The surface we are looking at runs across several short helices, the loops between them and a strand near the end of the chain. It belongs to a helix-turn-helix protein from an unclassified Pelotomaculum, and a nanobody covers it.

Here is the target: MTVIELCRRAKGLSGVQLAKNLNLSRVVVSKIETGHKTWPRLRRDVSEALGVNEDVLFDETGRARVVPESELLKLLITKVN

And here is the starting nanobody, numbered sequentially: QVQLVESGGGLVQAGGSLRLSCAASGFIDRIGAVHWYRQAPGKEREWVAAINTRRGTTHYADSVKGRFTISRDNAKNTVYLQMNSLKPEDTAVYYCNVWVDLDPYTILDYWGQGTQVTVSA

The two are predicted to dock like this:
Amino acid sequence: MTVIELCRRAKGLSGVQLAKNLNLSRVVVSKIETGHKTWPRLRRDVSEALGVNEDVLFDETGRARVVPESELLKLLITKVN
Amino acid sequence: QVQLVESGGGLVQAGGSLRLSCAASGFIDRIGAVHWYRQAPGKEREWVAAINTRRGTTHYADSVKGRFTISRDNAKNTVYLQMNSLKPEDTAVYYCNVWVDLDPYTILDYWGQGTQVTVSA
């Protein structure tokens, strides 16, 4: 699972809704979330739509970061009571 | 630590308007976007709108597009949701939400306590 997909799901956004927010097809969002190479404006737009810095979402090659199995347990959602 | 306080809710007749505020305080430097959600009784929480805090880019759910406008006042660390042409189906508790990203695998999820919006027929 990529950090992008995890963040989108945690925000309660469907792939269709994220595609609408980015003015892209759902197929293109699926490609972004599965680690296809991206370009600078697309990375900025994804970062803006999710409210997460690009370096959290994308690696140095412009591909979506994969969440390592050991890190899946460290994704912390802390709700302030 | 981040605190969010929603305000501006109330009772309004259909066709009316309200402006909600989400005031943020605390360690707000790493807030990238502010999201509004709403939850009607007996329904799942649904996403409504978002604004990016750096570039001001806005996004809307189809159900509110054209009626709601999200905006920001950076000097006050406050985001607004202007709700026009209100309908009874807009009745819900409205919440603002932010994420603070500490690193690729640590994201803190902050919510306000919510503000009630009631739209009478």

Structures and changes in binding all come from computer predictions, and none is a laboratory measurement.

At the outset, the binder's His35, Tyr37, Asn97 and Trp99 surround the target's Lys11. CDR2 meets the target's Glu48 and Asn21, while CDR3 reaches from Val52 to the terminal strand. Each step edits the best design so far, which we call the parent.

We begin in CDR3 with aspartate 101 to methionine. The aspartate lies against the target's Val52, Asn53 and Val56 and hydrogen-bonds to Asn53. The edit is predicted to be harmful. No reliable complex emerges, probably because methionine cannot replace those hydrogen bonds.

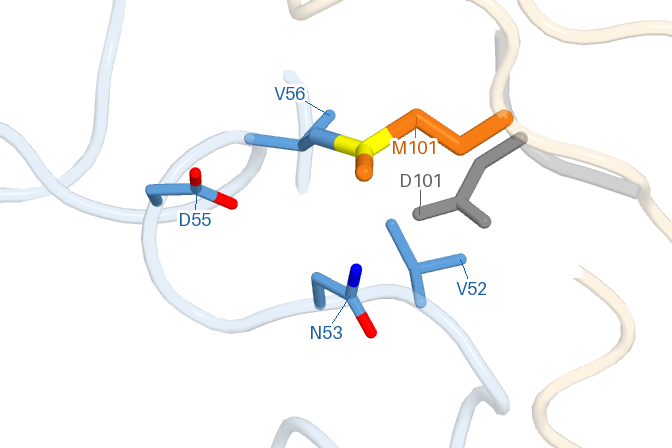
Aspartate 101 to methionine beside the target's Val52, Asn53, Asp55 and Val56, with the old side chain gray, the new one orange and the target blue. The close-ups each come from a single predicted structure, whose polar contacts are dashed; the discussion ignores those that don't recur across predictions.

In CDR1 we try alanine 33 to serine, where the alanine just grazes the target's Glu48 and Gly51. Predicted binding is essentially unchanged. Serine also brushes Leu50, but its hydroxyl apparently finds no partner, and we keep the parent.

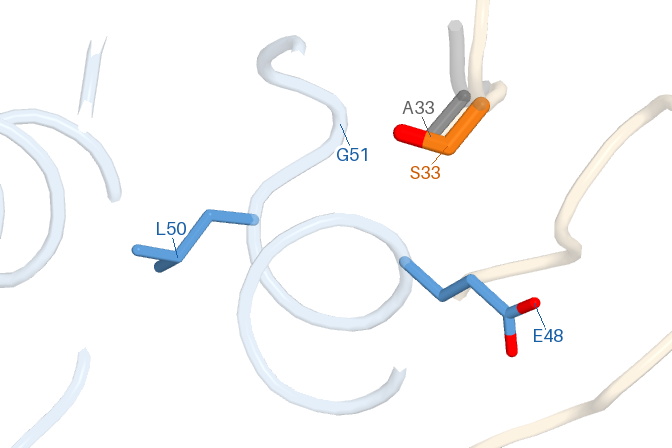
Alanine 33 to serine near the target's Glu48, Leu50 and Gly51.

Next comes aspartate 109 to leucine, at a CDR3 position resting on the target's Ile77. This is expected to reduce affinity, and the binder's placement becomes uncertain. Leucine might seem a natural neighbor for isoleucine, but the acid may matter with the target's Lys11 and Lys79 nearby.

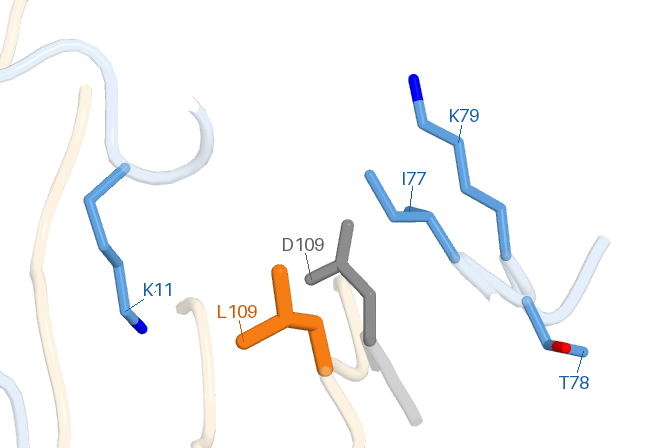
Aspartate 109 to leucine, overlaid on the parent's pose, with the target's Lys11, Ile77, Thr78 and Lys79.

Now we pair histidine 59 to serine with tyrosine 105 to tryptophan. The histidine, in CDR2, hydrogen-bonds to the backbone of the target's Asn21, and the tyrosine, in CDR3, leans on Val67, Pro68 and Glu71. Predicted binding is reduced, with no dependable pose. Serine may be too short or tryptophan too bulky; we cannot separate the two.

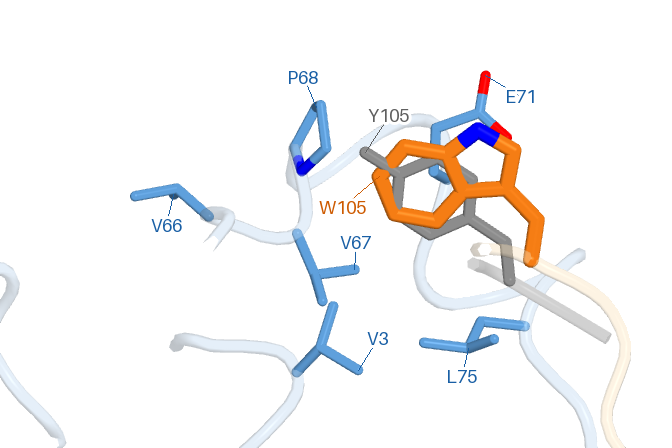
Tyrosine 105 to tryptophan near the target's Val67, Pro68, Glu71 and Leu75.

Another step combines histidine 59 to isoleucine and aspartate 101 to phenylalanine. The old residues hydrogen-bond to the target's Asn21 and Asn53, respectively. Together the edits are predicted to be harmful, leaving the docking unresolved. Neither new side chain can make such bonds, so either could be responsible.

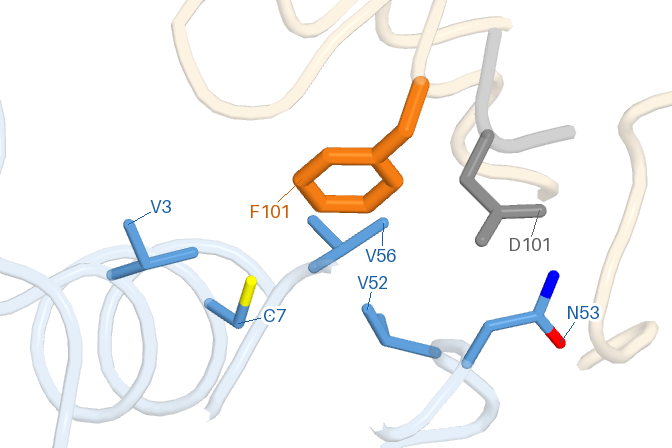
Aspartate 101 to phenylalanine near the target's Val52, Asn53 and Val56.

Consider isoleucine 107 to leucine, in CDR3. The isoleucine lightly touches the target's Cys7, Leu76 and Ile77. We see reduced predicted binding and no trustworthy arrangement. Those faint contacts do not explain it, though isoleucine's branching near the backbone may favor an extended chain.

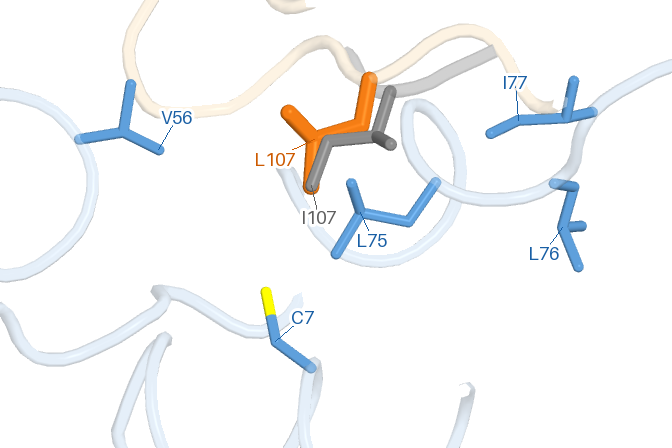
Isoleucine 107 to leucine near the target's Cys7, Leu76 and Ile77.

We turn to aspartate 101 to asparagine, again replacing the hydrogen-bond partner of the target's Asn53. The edit is expected to enhance affinity, and this design becomes the parent. Asparagine bonds to the backbone of both Gly51 and Asn53 and stays against Val52. Further along, the binder's Ile107 gains a backbone bond with the target's Leu76. The amide likely suits this loop because it keeps aspartate's size and polarity, can donate hydrogen bonds and brings no negative charge near the target's Asp55.

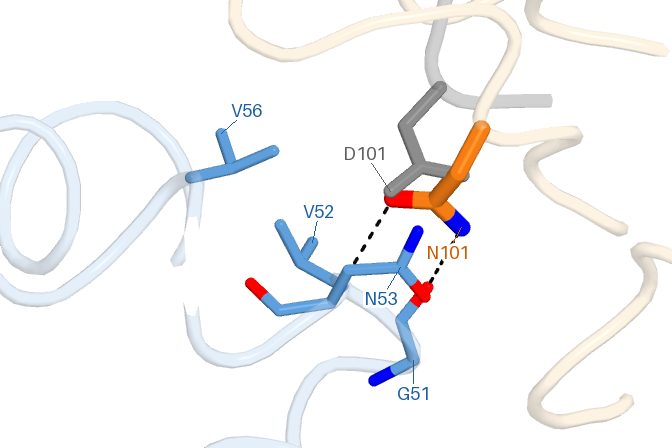
Aspartate 101 to asparagine with the target's Gly51, Val52, Asn53 and Val56.

From there we make tryptophan 99 to asparagine. This CDR3 ring nestles among the target's Cys7, Ala10, Lys11, Val52 and Ile77. Predicted binding is sharply reduced, and the complex loses definition. A small polar group presumably leaves this largely nonpolar hollow unfilled.

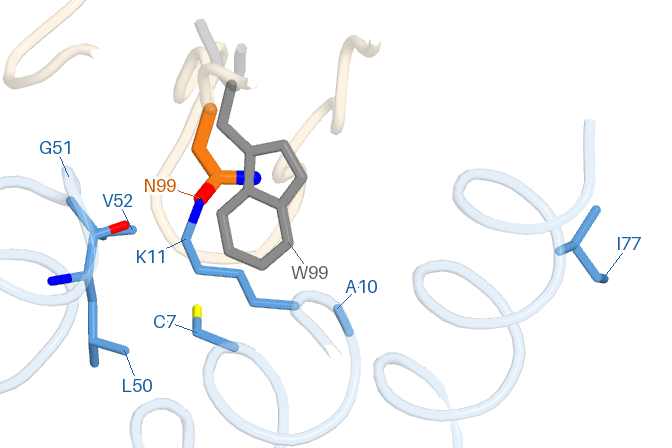
Tryptophan 99 to asparagine among the target's Cys7, Ala10, Lys11, Val52 and Ile77.

Then comes aspartate 109 to asparagine. In this parent, the aspartate touches the target's Ile77 and Lys79 and pairs through its backbone with Thr78 and Val80. The edit is predicted to be very harmful, with no credible pose. Asparagine could make the same backbone bonds, so they do not account for the loss. Both it and leucine remove the negative charge, which points to attraction to the nearby lysines, although no salt bridge is modelled.

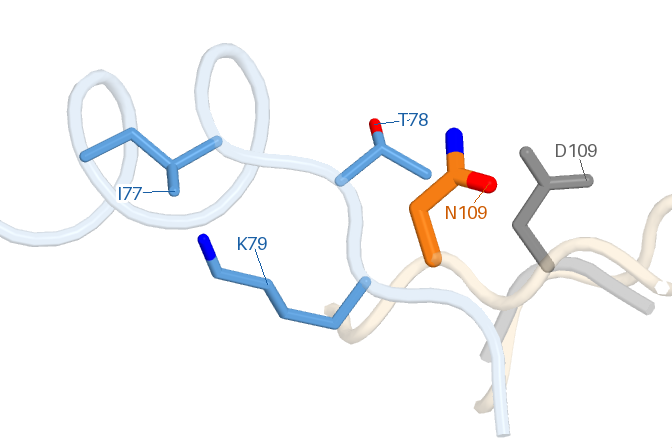
Aspartate 109 to asparagine beside the target's Ile77, Thr78 and Lys79.

Over in CDR2, we try arginine 55 to glutamate. The arginine forms a salt bridge with the target's Glu48 while lying against the similarly charged Arg44. The reversal is expected to reduce affinity greatly, and no clear binding mode survives. Facing Glu48 with another acid probably costs more than any attraction to Arg44 repays.

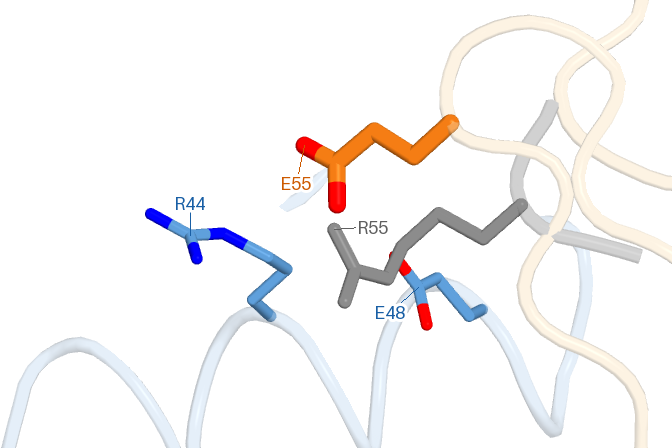
Arginine 55 to glutamate beside the target's Arg44 and Glu48.

What about tyrosine 105 to glycine? The ring now only skims the target's Pro68, Leu75 and Leu76. Predicted binding is greatly reduced, and the binder cannot be placed with confidence. Such light contacts hardly explain that; glycine may make CDR3 too flexible.

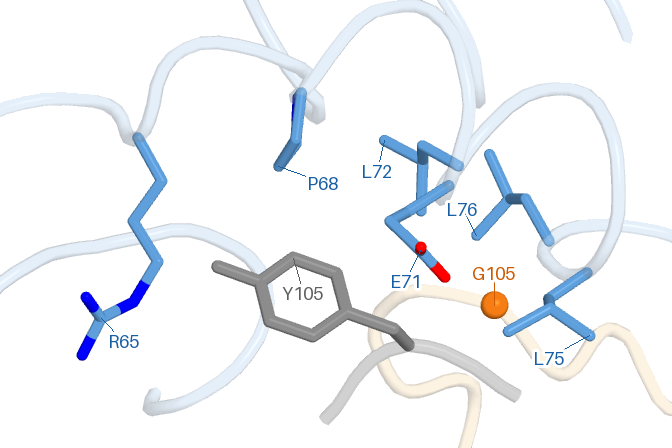
Tyrosine 105 to glycine, overlaid on the parent's pose, near the target's Pro68, Leu75 and Leu76.

One position earlier, we make proline 104 to arginine. The proline has only glancing contact with the target's Val56. This is predicted to be very helpful, and we adopt it as the parent. Arginine reaches the target's Asp55 and Arg65. Its length and its attraction to the aspartate plausibly outweigh repulsion from Arg65, and removing proline may also free the backbone.

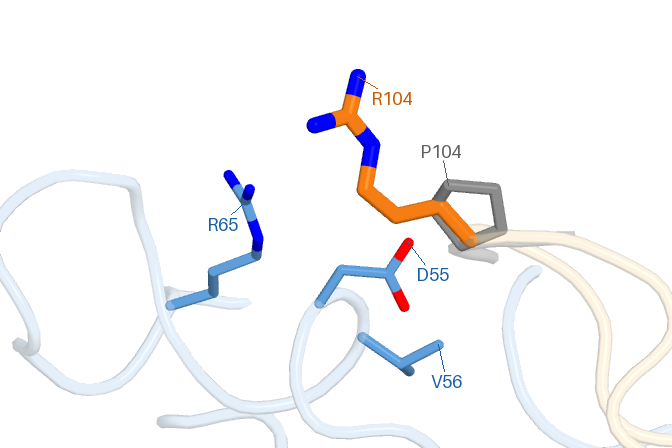
Proline 104 to arginine with the target's Asp55, Val56 and Arg65.

Back in CDR1, we try glycine 32 to asparagine, where the glycine scarcely meets the target's Gly51. The edit is predicted to be harmless, with no clear gain, so the parent stays. Asparagine settles against Gly51 and hydrogen-bonds to Asn53, perhaps merely replacing bonds to water.

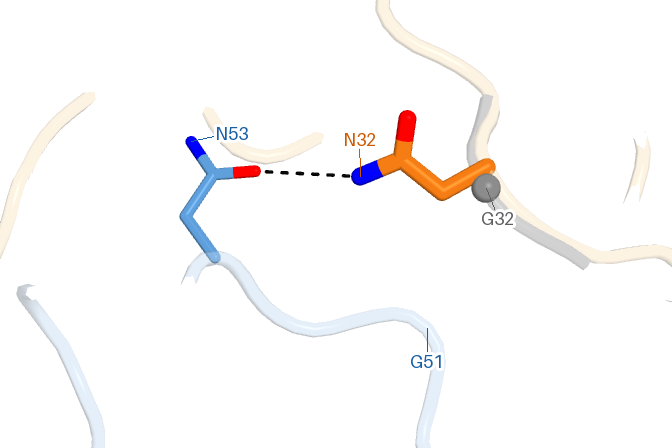
Glycine 32 to asparagine beside the target's Gly51 and Asn53.

We now combine glycine 32 to asparagine with tryptophan 99 to phenylalanine. The glycine is close to the target's Gly51, and the tryptophan occupies the hollow around Cys7, Lys11 and Val52. Predicted binding is improved, and both edits carry forward. The binder's Asn32 again bonds to the target's Asn53. Phenylalanine keeps Cys7, Lys11 and Val52 but trades Ala10 and Ile77 for Leu76, and the binder's contacts along the strand shift. Since Asn32 alone makes little difference, phenylalanine seems to bring the gain, at least in its company. The smaller ring may fit better while remaining nonpolar.

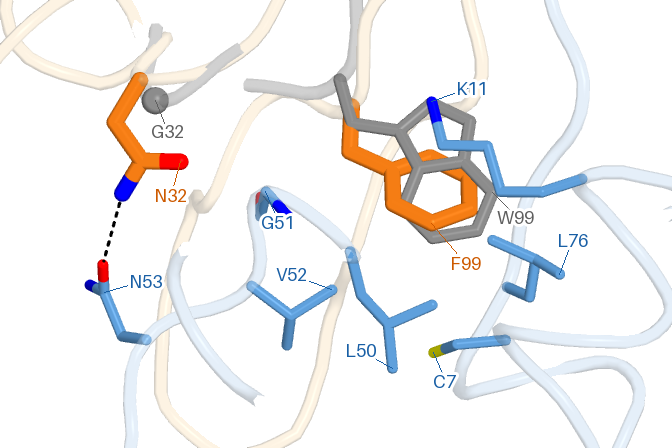
Tryptophan 99 to phenylalanine and glycine 32 to asparagine, with the target's Cys7, Lys11, Gly51, Val52, Asn53 and Leu76.

Within CDR3 we make aspartate 103 to serine, at a position just within reach of the target's Val56. Predicted binding stays about level, and we retain the parent. Serine makes the same marginal contact, suggesting that this side chain contributes little.

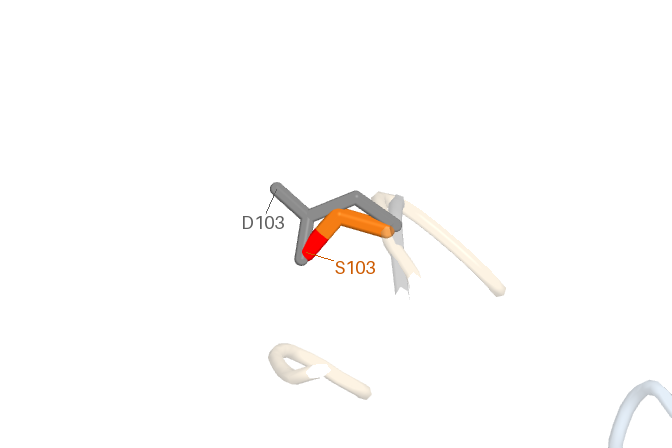
Aspartate 103 to serine, with no target residue close enough to be drawn.

Now take asparagine 52 to arginine together with asparagine 97 to glutamate. The first asparagine hydrogen-bonds to the backbone of the target's Glu48, and the second to Lys11. The pair is expected to reduce affinity severely, and no convincing complex forms. The charges look complementary, but either longer side chain could crowd a site that asparagine already fits.

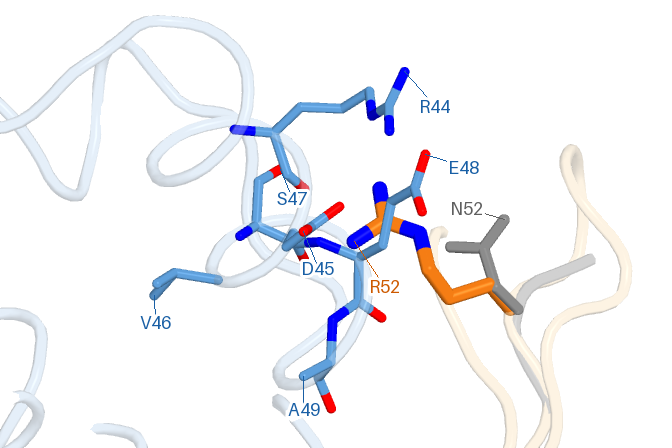
Asparagine 52 to arginine, overlaid on the parent's pose, near the target's Arg44, Glu48 and Ala49.

The best design overall therefore carries Asn32, Phe99, Asn101 and Arg104. Its interface is modelled with confidence, and its predicted binding is greatly improved over the start.

Its sequence is: QVQLVESGGGLVQAGGSLRLSCAASGFIDRINAVHWYRQAPGKEREWVAAINTRRGTTHYADSVKGRFTISRDNAKNTVYLQMNSLKPEDTAVYYCNVFVNLDRYTILDYWGQGTQVTVSA

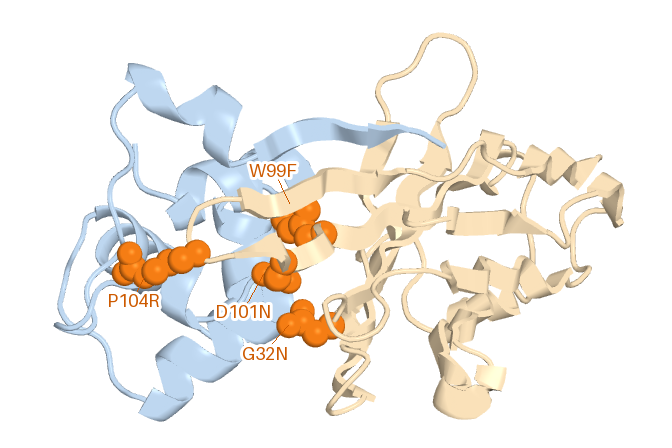
The whole final complex, with the target pale blue, the binder pale orange and the side chains that differ from the start as orange spheres.

So what does this target want? The predictions favor an aromatic ring at binder position 99, against the target's Cys7, Lys11 and Val52, with phenylalanine preferred when Asn32 is present. They favor a small neutral amide at 101 for the backbone of the target's Gly51 and Asn53, and arginines at 55 and 104, facing the target's Glu48 and Asp55. Along the terminal strand, where the two chains pair through their backbones, they favor keeping the binder's Ile107 and Asp109. The binder's Asn52, His59 and Asn97 supply hydrogen bonds that look worth preserving, though they are edited only in pairs.

The predictions argue against greasy side chains at binder position 101, a small polar one at 99, an acid at 55, glycine at 105 and loss of the charge at 109. Positions 32, 33 and 103 accept the small polar residues tried, but light contact with the target is no guarantee that a position can be changed freely.